Reading a Mixed Surface: Changing a Nanobody One Residue at a Time

The target is a CoA-binding domain-containing protein from Lentisphaera, and the site on it poses a mixed chemical problem. Greasy side chains (Leu112, Val113, Met114) lie close to charged ones (Arg12, Lys19, Arg116), with the aromatic ring of Tyr16 to one side and small residues such as Ala109 and Cys110 between. A strand ending near Glu108 also offers backbone groups that can hydrogen-bond. A binder here has to cover nonpolar surface without leaving charges and backbone groups unanswered.

Everything said here about structure and binding is calculated; none of it has been measured at the bench.

Target sequence: MKTTLIIGATPRPSSYANKAMLELEEHGHKTLLYNPLGRAIDDRKIHTEIAQISEPVDTITLYVRPARLQPIVEELIALKPKRIIFNPGTEDADIMQSFKDSEIEALEACTLVMLRTGQY

The binder is a nanobody, a single antibody domain that makes contact mostly through three loops, CDR1 to CDR3. Its residues are numbered sequentially along the chain shown, not by an antibody scheme.

Starting binder: QVQLQESGGGLVQPGGSLRLSCAASGRISSNAVFSWFRQAPGKEREFVATAYRSSGTTFYADSVQGRFTVSRDNAKNTVYLQMNSLKPEDTAVYYCAIYNPPSSEELEEYWGQGTQVTVSS

Structure prediction before any mutation:
């Protein structure tokens, strides 16, 4: 079980972030949901600020573009996750290096594919 | 739509080597993920290796780590599995799969027909 913080959680069922949330839970992982817009996803808790997250985070999975990620990079580093996954379209070399410099594994991968292939 | 064709299987002695190829045709996303799976008779299909088209990220099953190497030729939309130090336990039908993360919101998944690898003394 790997507690996973989803950056860019959304109620839209067709989005990869929403599909990842559901498949993570189906695979027995606890999900923590972050989106500054705070749109409701059923009865799930949505964090609108990283500071609201008080429990340990094993993995961060990203579903936002680098411009939206940049302002929260230091807060995500402070959570001290073991790894962070840059899903397609979220990659930025400088941002990834910031995580690597803090001894956080930065992966360019697809969370859904990792789950379906047993590599999560 | 994507079609996959595996090749390179055959009969080999323990300790030998084979190189499998998986050629993809059709619309291939720049973010496509190629995976190798295998299925031995009477067993469930198991993961072997993954190669990400764009990032070069790779993953290997523990049972093949250090013996198998996945590589890709993006210009030919082809992925390879170099299998060294083969063991009888590696005997299986090897399948190539592609996960074609899209321009669309659906993660498309396509499979090849498989190629037999037999490791026997």
């Amino acid at each position: 079980m790997k507690t996973t913080l989803i950056i860019g959680a959304t109620p839209r069922p067709s989005s990869y972030a929403n599909k990842a949330m559901l498949e993570l839970e189906e695979h027995g992982h606890k999900t923590l949901l972050y989106n500054p817009l705070g749109r409701a996803i059923d009865d799930r808790k949505i964090h609108t600020e990283i500071a609201q997250i008080s429990e340990p985070v094993d993995t961060i999975t990203l579903y936002v573009r680098p411009a939206r990620l940049q302002p929260i990079v230091e807060e995500l580093i402070a959570l001290k996750p073991k790894r962070i996954i840059f899903n397609p379209g979220t990659e930025d070399a400088d941002i990834m290096q910031s995580f690597k410099d803090s001894e956080i594994e930065a992966l360019e991968a697809c969370t859904l594919v990792m789950l379906r292939t047993g590599q999560y | 739509q994507v079609q996959l064709q595996e090749s390179g299987g055959g009969l080999v002695q323990p300790g030998g080597s084979l190189r499998l190829s998986c050629a993809a045709s059709g619309r291939i996303s720049s973010n496509a993920v190629f995976s190798w799976f295998r299925q031995a008779p009477g067993k469930e299909r198991e993961f072997v290796a993954t190669a990400y088209r764009s990032s070069g990220t790779t993953f290997y099953a523990d049972s093949v780590q250090g013996r198998f190497t996945v590589s890709r030729d993006n210009a030919k939309n082809t992925v390879y599995l170099q299998m060294n130090s083969l063991k009888p336990e590696d005997t299986a039908v090897y399948y190539c799969a592609i996960y074609n993360p899209p321009s669309s919101e659906e993660l498309e998944e396509y499979w090849g027909q498989g190629t037999q690898v037999t490791v026997s003394s």

In the starting model, binder Tyr52, Ser55 and Thr57 in CDR2 line up along target Glu108 to Cys110. Binder Phe59 covers target Met114 and Gln119, while CDR3 reaches over target Tyr16, Val113 and Arg116. Each round makes one change to the incumbent, the best design so far, and compares the two. Try to answer each question before reading on.

1. Were the binder to carry S104Y, how would it fare against the target relative to the incumbent? This change puts a large aromatic ring in CDR3 where there is a small polar serine.

Prediction: likely much worse, so the starting design stays the incumbent. Ser104 makes only slight contact with target Tyr16. With Tyr104 the model settles on no reliable bound arrangement, so there are no new contacts to read. Perhaps this part of the loop has little room for a bulky ring, but that is an inference the model cannot confirm.

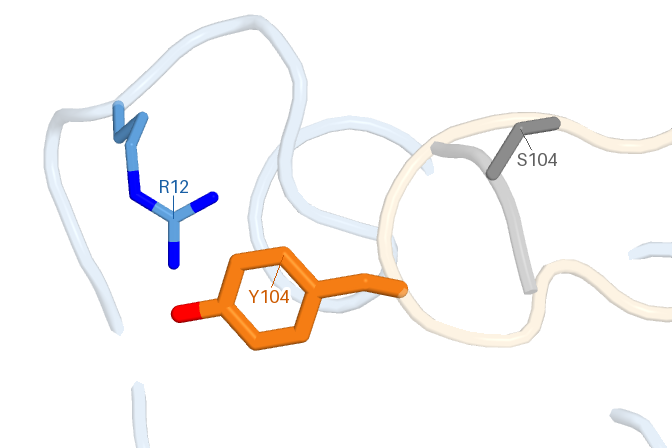
S104Y laid onto the earlier design's pose, with the old side chain in gray, the new one in orange and target Arg12 in blue. Here and below, any dashes link polar atoms that lie close in one sampled model; the text counts only contacts that most of the models share.

2. Does the S104P variant outperform the incumbent at binding? Proline is compact, but it stiffens the backbone and cannot donate a backbone hydrogen bond.

Prediction: no, it underperforms by a wide margin, and the incumbent is unchanged. Again the serine's light touch on target Tyr16 gives way to no dependable pose. Proline is not bulky, so size alone cannot account for both failures at 104; a loop sensitive to its shape here is one possible reason.

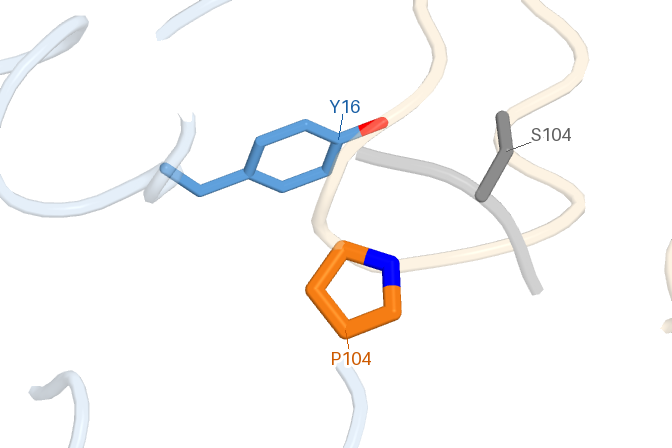
S104P laid onto the earlier design's pose, with target Tyr16 drawn.

3. Should I expect P101F to boost binding? Position 101 is also in CDR3, and the change swaps a small nonpolar ring for a larger aromatic one.

Prediction: yes, a boost is likely, and the P101F design becomes the incumbent. Pro101 hardly meets the target, whereas Phe101 lies against target Tyr16 and Cys110. Elsewhere, binder Tyr99 now packs against target Arg116 and binder Glu109 forms a salt bridge with it, while binder Leu107 lets go of target Val113. The likely reason is the extra nonpolar surface that residue 101 buries, though the other shifts may contribute.

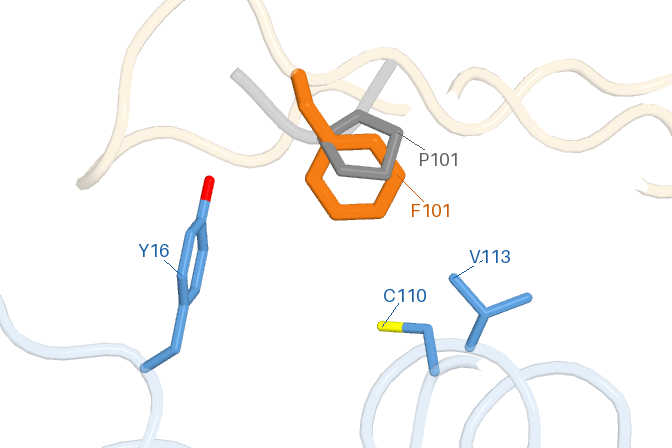
P101F, with target Tyr16, Cys110 and Val113 drawn.

4. After E106W, does the binder hold the target more or less avidly? The change replaces a negatively charged CDR3 side chain with a large, mostly nonpolar one.

Prediction: much less avidly, it seems, and the incumbent with Phe101 stays. The backbone of residue 106 hydrogen-bonds to target Tyr16 both before and after, so that link is not what goes missing. The recorded loss is next door, where binder Leu107 no longer packs against target Leu112. That may be part of the cost, but one lost contact hardly explains so large a drop.

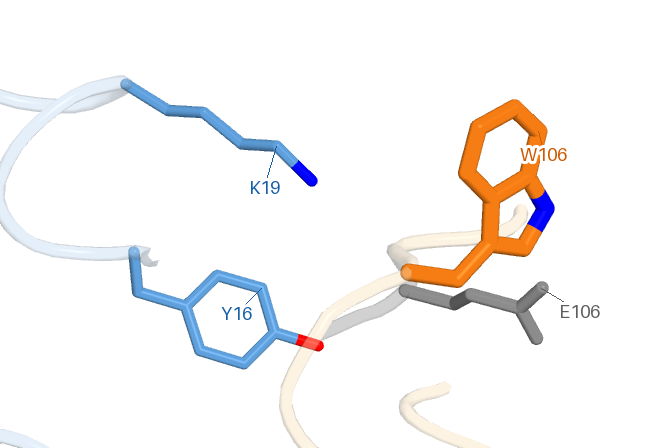
E106W, with target Tyr16 and Lys19 drawn.

5. Compare the S104P variant with the incumbent: which binds the target more tightly? This is the change from round 2, now made beside Phe101 instead of Pro101.

Prediction: the incumbent does, and it is kept. This time the model does give a pose, and the backbone of Pro104 hydrogen-bonds to target Tyr16, where Ser104 has only a glancing contact. The deficit is plain rather than large, but the added bond does not rescue the variant. The contacts do not show why; proline's rigidity is a reasonable suspect.

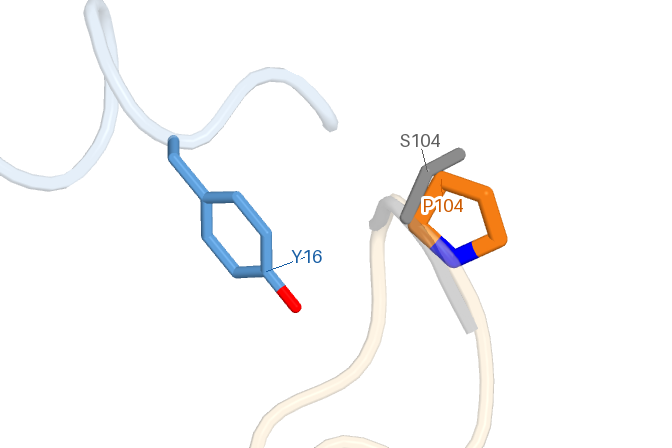
S104P in the design that carries Phe101, with target Tyr16 drawn.

6. Should I expect F101L to leave binding to the target intact, or change it? The side chain at 101 stays nonpolar but loses its aromatic ring.

Prediction: change it, for the better, and F101L is carried forward as the new incumbent. Leu101 still packs against target Tyr16 and Cys110, just as Phe101 does. Around it the loop trades partners. The backbone of binder Pro102 gains a hydrogen bond to target Tyr16, and binder Glu105 now packs against target Ser15 and Tyr16. In exchange, the backbone bonds from Ser103 and Glu106 to target Tyr16 disappear, as does the hydrogen bond between Glu105 and target Ser14. A smaller nonpolar side chain may let the loop settle better, though the model cannot single out which shift matters.

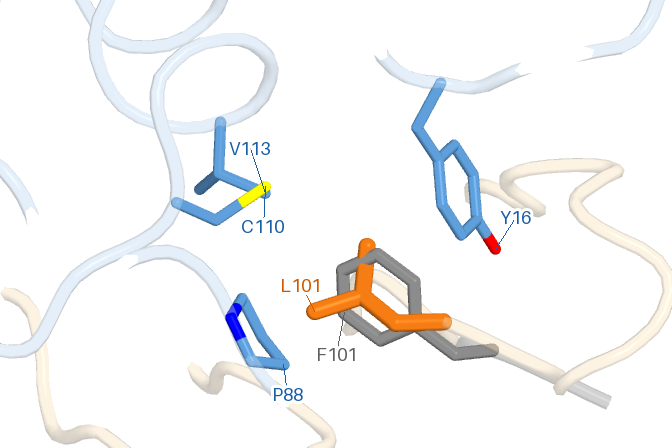
F101L, with target Tyr16, Pro88, Cys110 and Val113 drawn.

7. Were the binder to carry L101N, how would it fare against the target relative to the incumbent? Asparagine is close to leucine in size but polar.

Prediction: likely much worse, so Leu101 stays. Asn101 still packs against target Tyr16 and adds a hydrogen bond to it, but contact with target Cys110 is gone. The neighbors slip too: Pro102 loses its backbone bond to target Tyr16, and Glu105 no longer packs against target Ser15 and Tyr16. The inference is that a polar group suits this largely nonpolar contact poorly, and one new hydrogen bond does not make up for it.

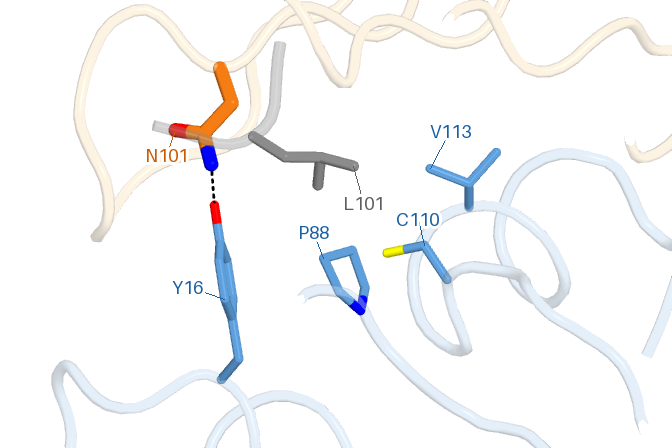
L101N, with target Tyr16, Pro88, Cys110 and Val113 drawn.

8. Does the E105I variant outperform the incumbent at binding? The change removes a negative charge from CDR3 and puts a branched nonpolar side chain in its place.

Prediction: no, it underperforms, and the incumbent keeps Glu105. That glutamate forms a salt bridge with target Arg12, hydrogen-bonds through its side chain to the backbone of target Tyr16, and packs against target Ser15 and Tyr16. Ile105 keeps only the bond from its own backbone to target Lys19. Isoleucine has no charge to offer target Arg12, which is a likely source of the loss.

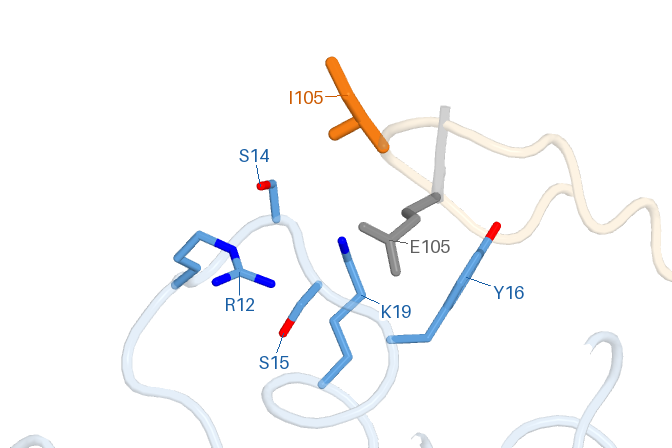
E105I, with target Arg12, Ser14, Ser15, Tyr16 and Lys19 drawn.

9. Should I expect T57M to boost binding? Here a small CDR2 side chain with a hydroxyl becomes a long, nonpolar one.

Prediction: no, expect a steep decline; the incumbent stands. The side chain of Thr57 hydrogen-bonds to the backbone of target Glu108. Met57 only packs against that residue, since it has no hydroxyl to offer. Binder Ser55 also loses its own bond to the Glu108 backbone, and binder Phe59 comes away from target Met114 and Gln119. Losing polar partners along the strand probably hurts, and the damage spreads past the changed residue.

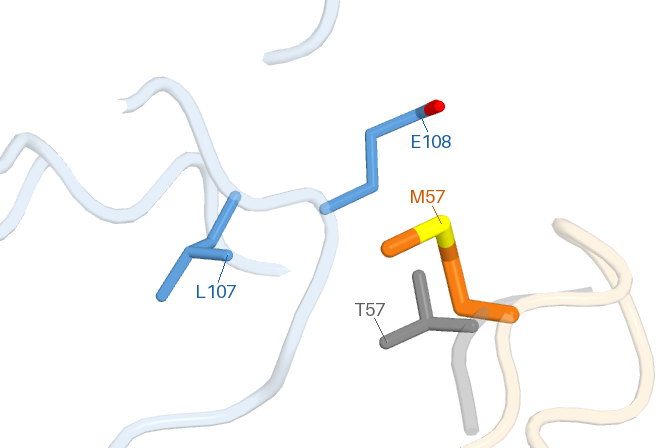
T57M, with target Leu107 and Glu108 drawn.

10. After Y52W, does the binder hold the target more or less avidly? The change exchanges one large aromatic side chain in CDR2 for another.

Prediction: far less avidly, it seems, so Tyr52 remains in the incumbent. Trp52 still packs against target Ala109 and Cys110, but the side-chain hydrogen bond that Tyr52 makes to the backbone of Cys110 is lost. Binder Phe59 also gives up target Met114. Aromatic bulk alone therefore seems not to be enough here; tyrosine's hydroxyl group probably matters as well.

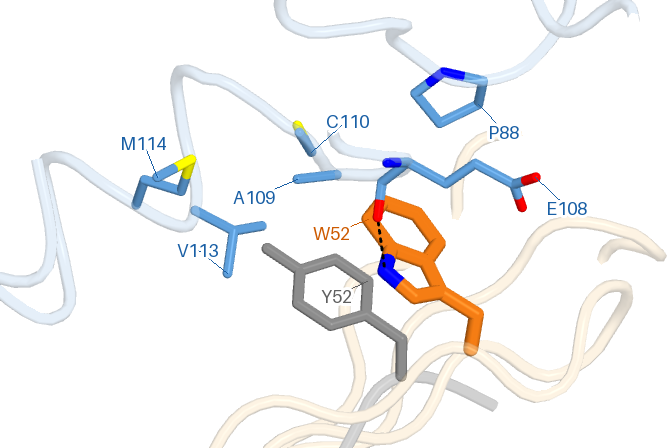
Y52W, with target Pro88, Glu108, Ala109, Cys110, Val113 and Met114 drawn.

11. Compare the T57N variant with the incumbent: which binds the target more tightly? Unlike methionine at this position, asparagine can still hydrogen-bond through its side chain.

Prediction: the incumbent does, by a wide margin, and it stays. Asn57 keeps the bond to the backbone of target Glu108, so the local contact looks intact. The losses lie elsewhere: binder Asn31 leaves target Pro88, Tyr52 stops packing against target Cys110, and Ser55 drops its bond to the Glu108 backbone. Asparagine's different size and shape may disturb its neighbors, but the contacts do not establish that.

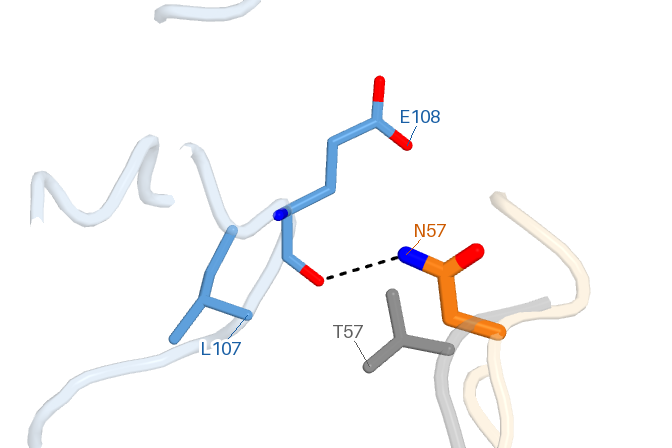
T57N, with target Leu107 and Glu108 drawn.

12. Should I expect L101Q to leave binding to the target intact, or change it? Glutamine brings a longer polar side chain to position 101.

Prediction: change it, for the worse, so Leu101 is kept again. Gln101 holds on to target Cys110 but loses target Tyr16, and Glu105 no longer packs against target Ser15 and Tyr16. Binder Leu107 picks up target Val113, which does not offset the rest. As with asparagine, a polar side chain seems a weaker match for this spot than a nonpolar one that covers both Tyr16 and Cys110.

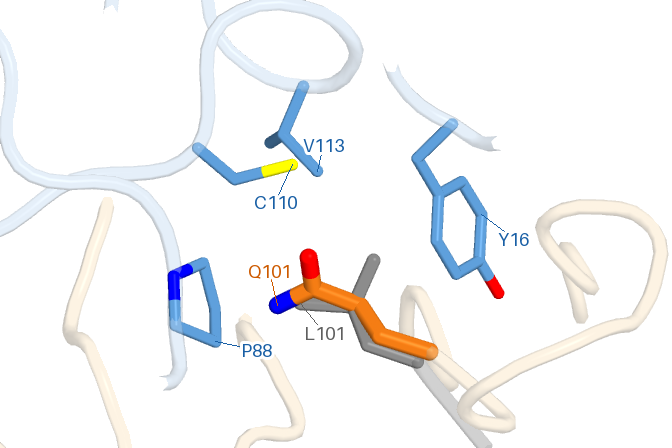
L101Q, with target Tyr16, Pro88, Cys110 and Val113 drawn.

13. Were the binder to carry E109D, how would it fare against the target relative to the incumbent? The negative charge near the end of CDR3 stays, on a shorter side chain.

Prediction: likely worse, and the incumbent is unchanged. Glu109 forms a salt bridge with target Arg116, while Asp109 holds no lasting contact with the target at all. Since the charge is the same, the shorter reach is the probable reason.

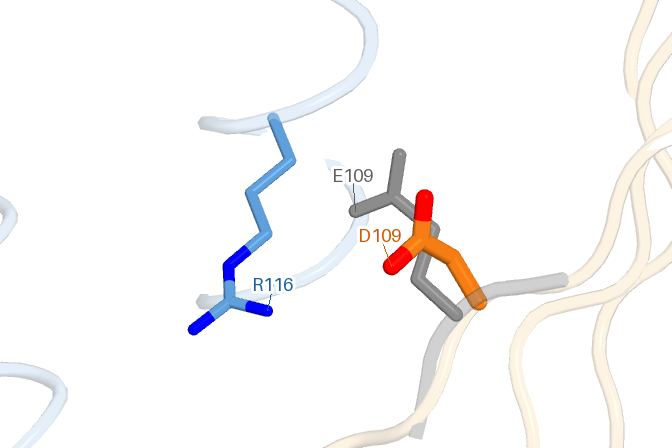
E109D, with target Arg116 drawn.

14. Does the N31D variant outperform the incumbent at binding? This change in CDR1 adds a negative charge at nearly the same size.

Prediction: no, they perform about alike, and the incumbent is retained. Both Asn31 and Asp31 pack against target Pro88. The one recorded loss is binder Leu107's contact with target Arg116, with no clear penalty. Target Pro88 is uncharged, which may be why the new charge makes so little difference.

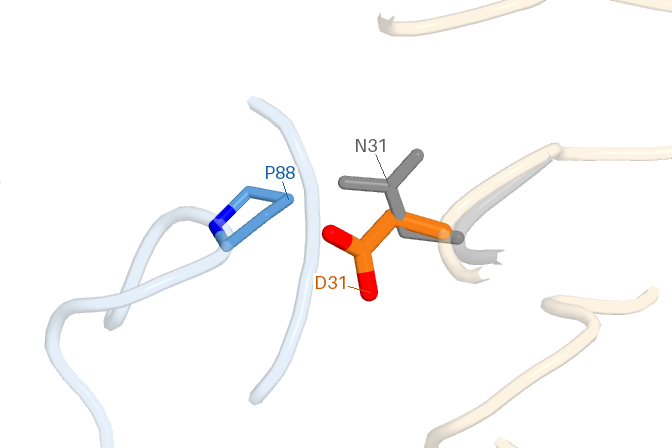
N31D, with target Pro88 drawn.

15. Should I expect L107Y to boost binding? A compact nonpolar CDR3 side chain becomes a bigger aromatic one with a hydroxyl.

Prediction: no, expect a large decline, so binder Leu107 stays in the incumbent. Leu107 packs against target Leu112 and Arg116; Tyr107 keeps only Arg116. Binder Glu105 also loses its packing against target Tyr16. A bulkier, more polar side chain may fit less well beside the greasy Leu112.

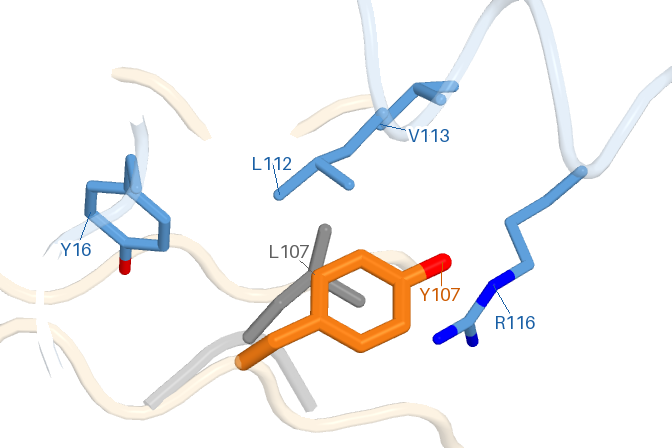
L107Y, with target Tyr16, Leu112, Val113 and Arg116 drawn.

16. After Y52R, does the binder hold the target more or less avidly? The change trades the CDR2 aromatic for a long, positively charged side chain.

Prediction: much less avidly, it seems, and Tyr52 is kept. Tyr52 packs against target Ala109 and Cys110 and hydrogen-bonds to the Cys110 backbone. With Arg52 the model finds no trustworthy pose, so what replaces those contacts is unknown. Arginine lacks the aromatic ring, and its charge finds no obvious partner in Ala109 or Cys110.

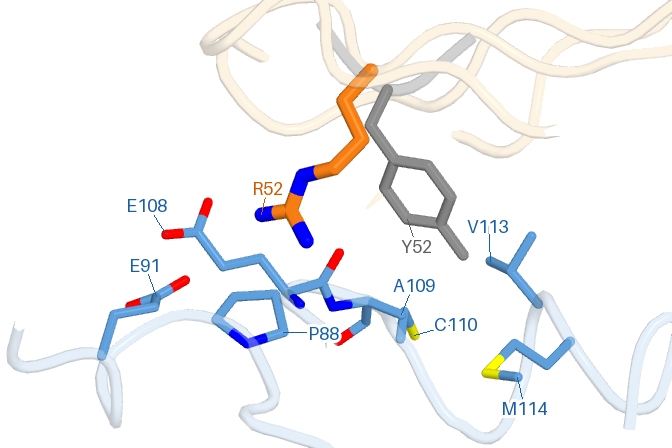
Y52R, with target Pro88, Glu91, Glu108, Ala109, Cys110, Val113 and Met114 drawn.

17. Compare the F59V variant with the incumbent: which binds the target more tightly? The CDR2 side chain stays nonpolar but becomes much smaller.

Prediction: the incumbent does, so Phe59 stays. Phe59 spans target Leu107, Ala109, Met114 and Gln119, and Val59 reaches only Gln119. Binder Thr50 and Tyr52 gain hydrogen bonds to target Gln119, and Tyr52 also packs against target Val113. Against that, Tyr52 and Ser55 lose their bonds to the backbones of target Cys110 and Glu108, and Phe47 leaves target Thr117. Valine is probably too small to cover the same nonpolar patch.

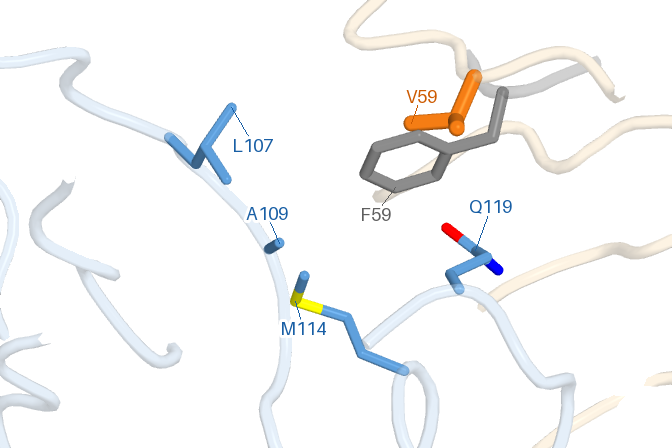
F59V, with target Leu107, Ala109, Met114 and Gln119 drawn.

18. Should I expect Y99M to leave binding to the target intact, or change it? An aromatic CDR3 side chain becomes a flexible nonpolar one.

Prediction: change it, for the worse, and the incumbent keeps Tyr99. Tyr99 packs against target Val113 and Thr117, while Met99 keeps only Val113. The narrower coverage, together with the loss of the aromatic ring, is a plausible reason.

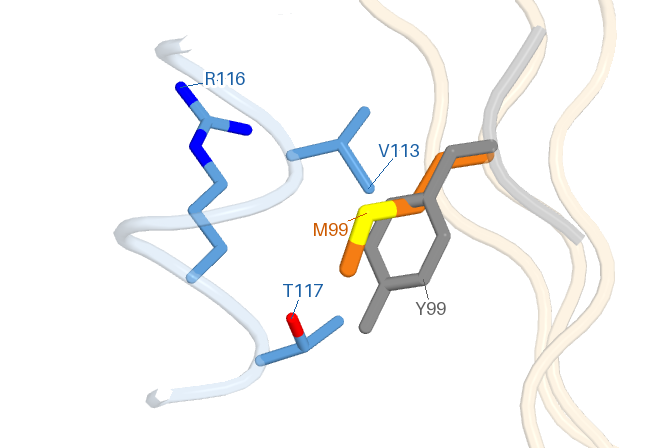
Y99M, with target Val113, Arg116 and Thr117 drawn.

The best design overall is the one from round 6. It differs from the starting binder only at position 101, where proline has become leucine by way of phenylalanine, and it is predicted to bind far better than the start.

Final binder: QVQLQESGGGLVQPGGSLRLSCAASGRISSNAVFSWFRQAPGKEREFVATAYRSSGTTFYADSVQGRFTVSRDNAKNTVYLQMNSLKPEDTAVYYCAIYNLPSSEELEEYWGQGTQVTVSS

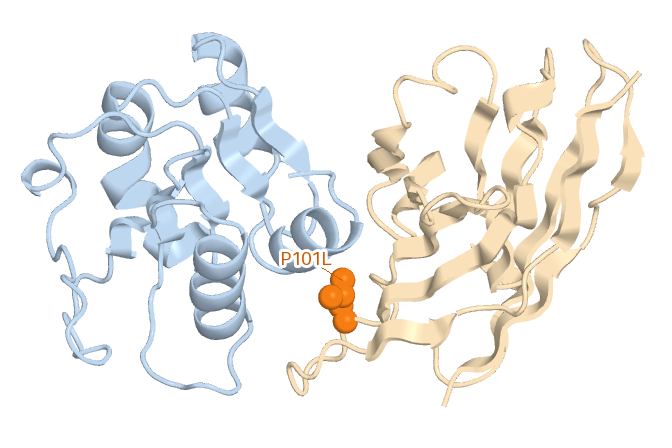
The whole final complex, with the target in pale blue, the binder in pale orange and the side chain that differs from the start shown as orange spheres.

What does this target want from a binder? The predictions favor a nonpolar side chain at 101 that covers target Tyr16 and Cys110, with leucine ahead of phenylalanine, and the polar Asn and Gln behind leucine. At 105 and 109 they favor glutamate, which can pair with target Arg12 and Arg116; aspartate at 109 appears too short. Leucine suits 107, beside target Leu112, better than tyrosine does.

In CDR2, the predictions favor Tyr52, which combines an aromatic ring with a hydrogen bond to the backbone of Cys110, and Phe59, which is broad enough to span its nonpolar patch. They also favor Thr57, although asparagine's failure there shows that keeping the hydrogen bond to Glu108 is not sufficient. Tyr99 is favored over methionine across target Val113 and Thr117. Position 31 looks tolerant, at least of aspartate.

The things to avoid are polar side chains at 101, loss of the charge at 105, and tyrosine or proline at 104. Tryptophan at 106 is also disfavored, for reasons the contacts leave largely open. Binder residues Val33, Phe37, Phe47, Ser55 and Pro102 also touch the target, but no round changes them, so their importance remains untested even by computation.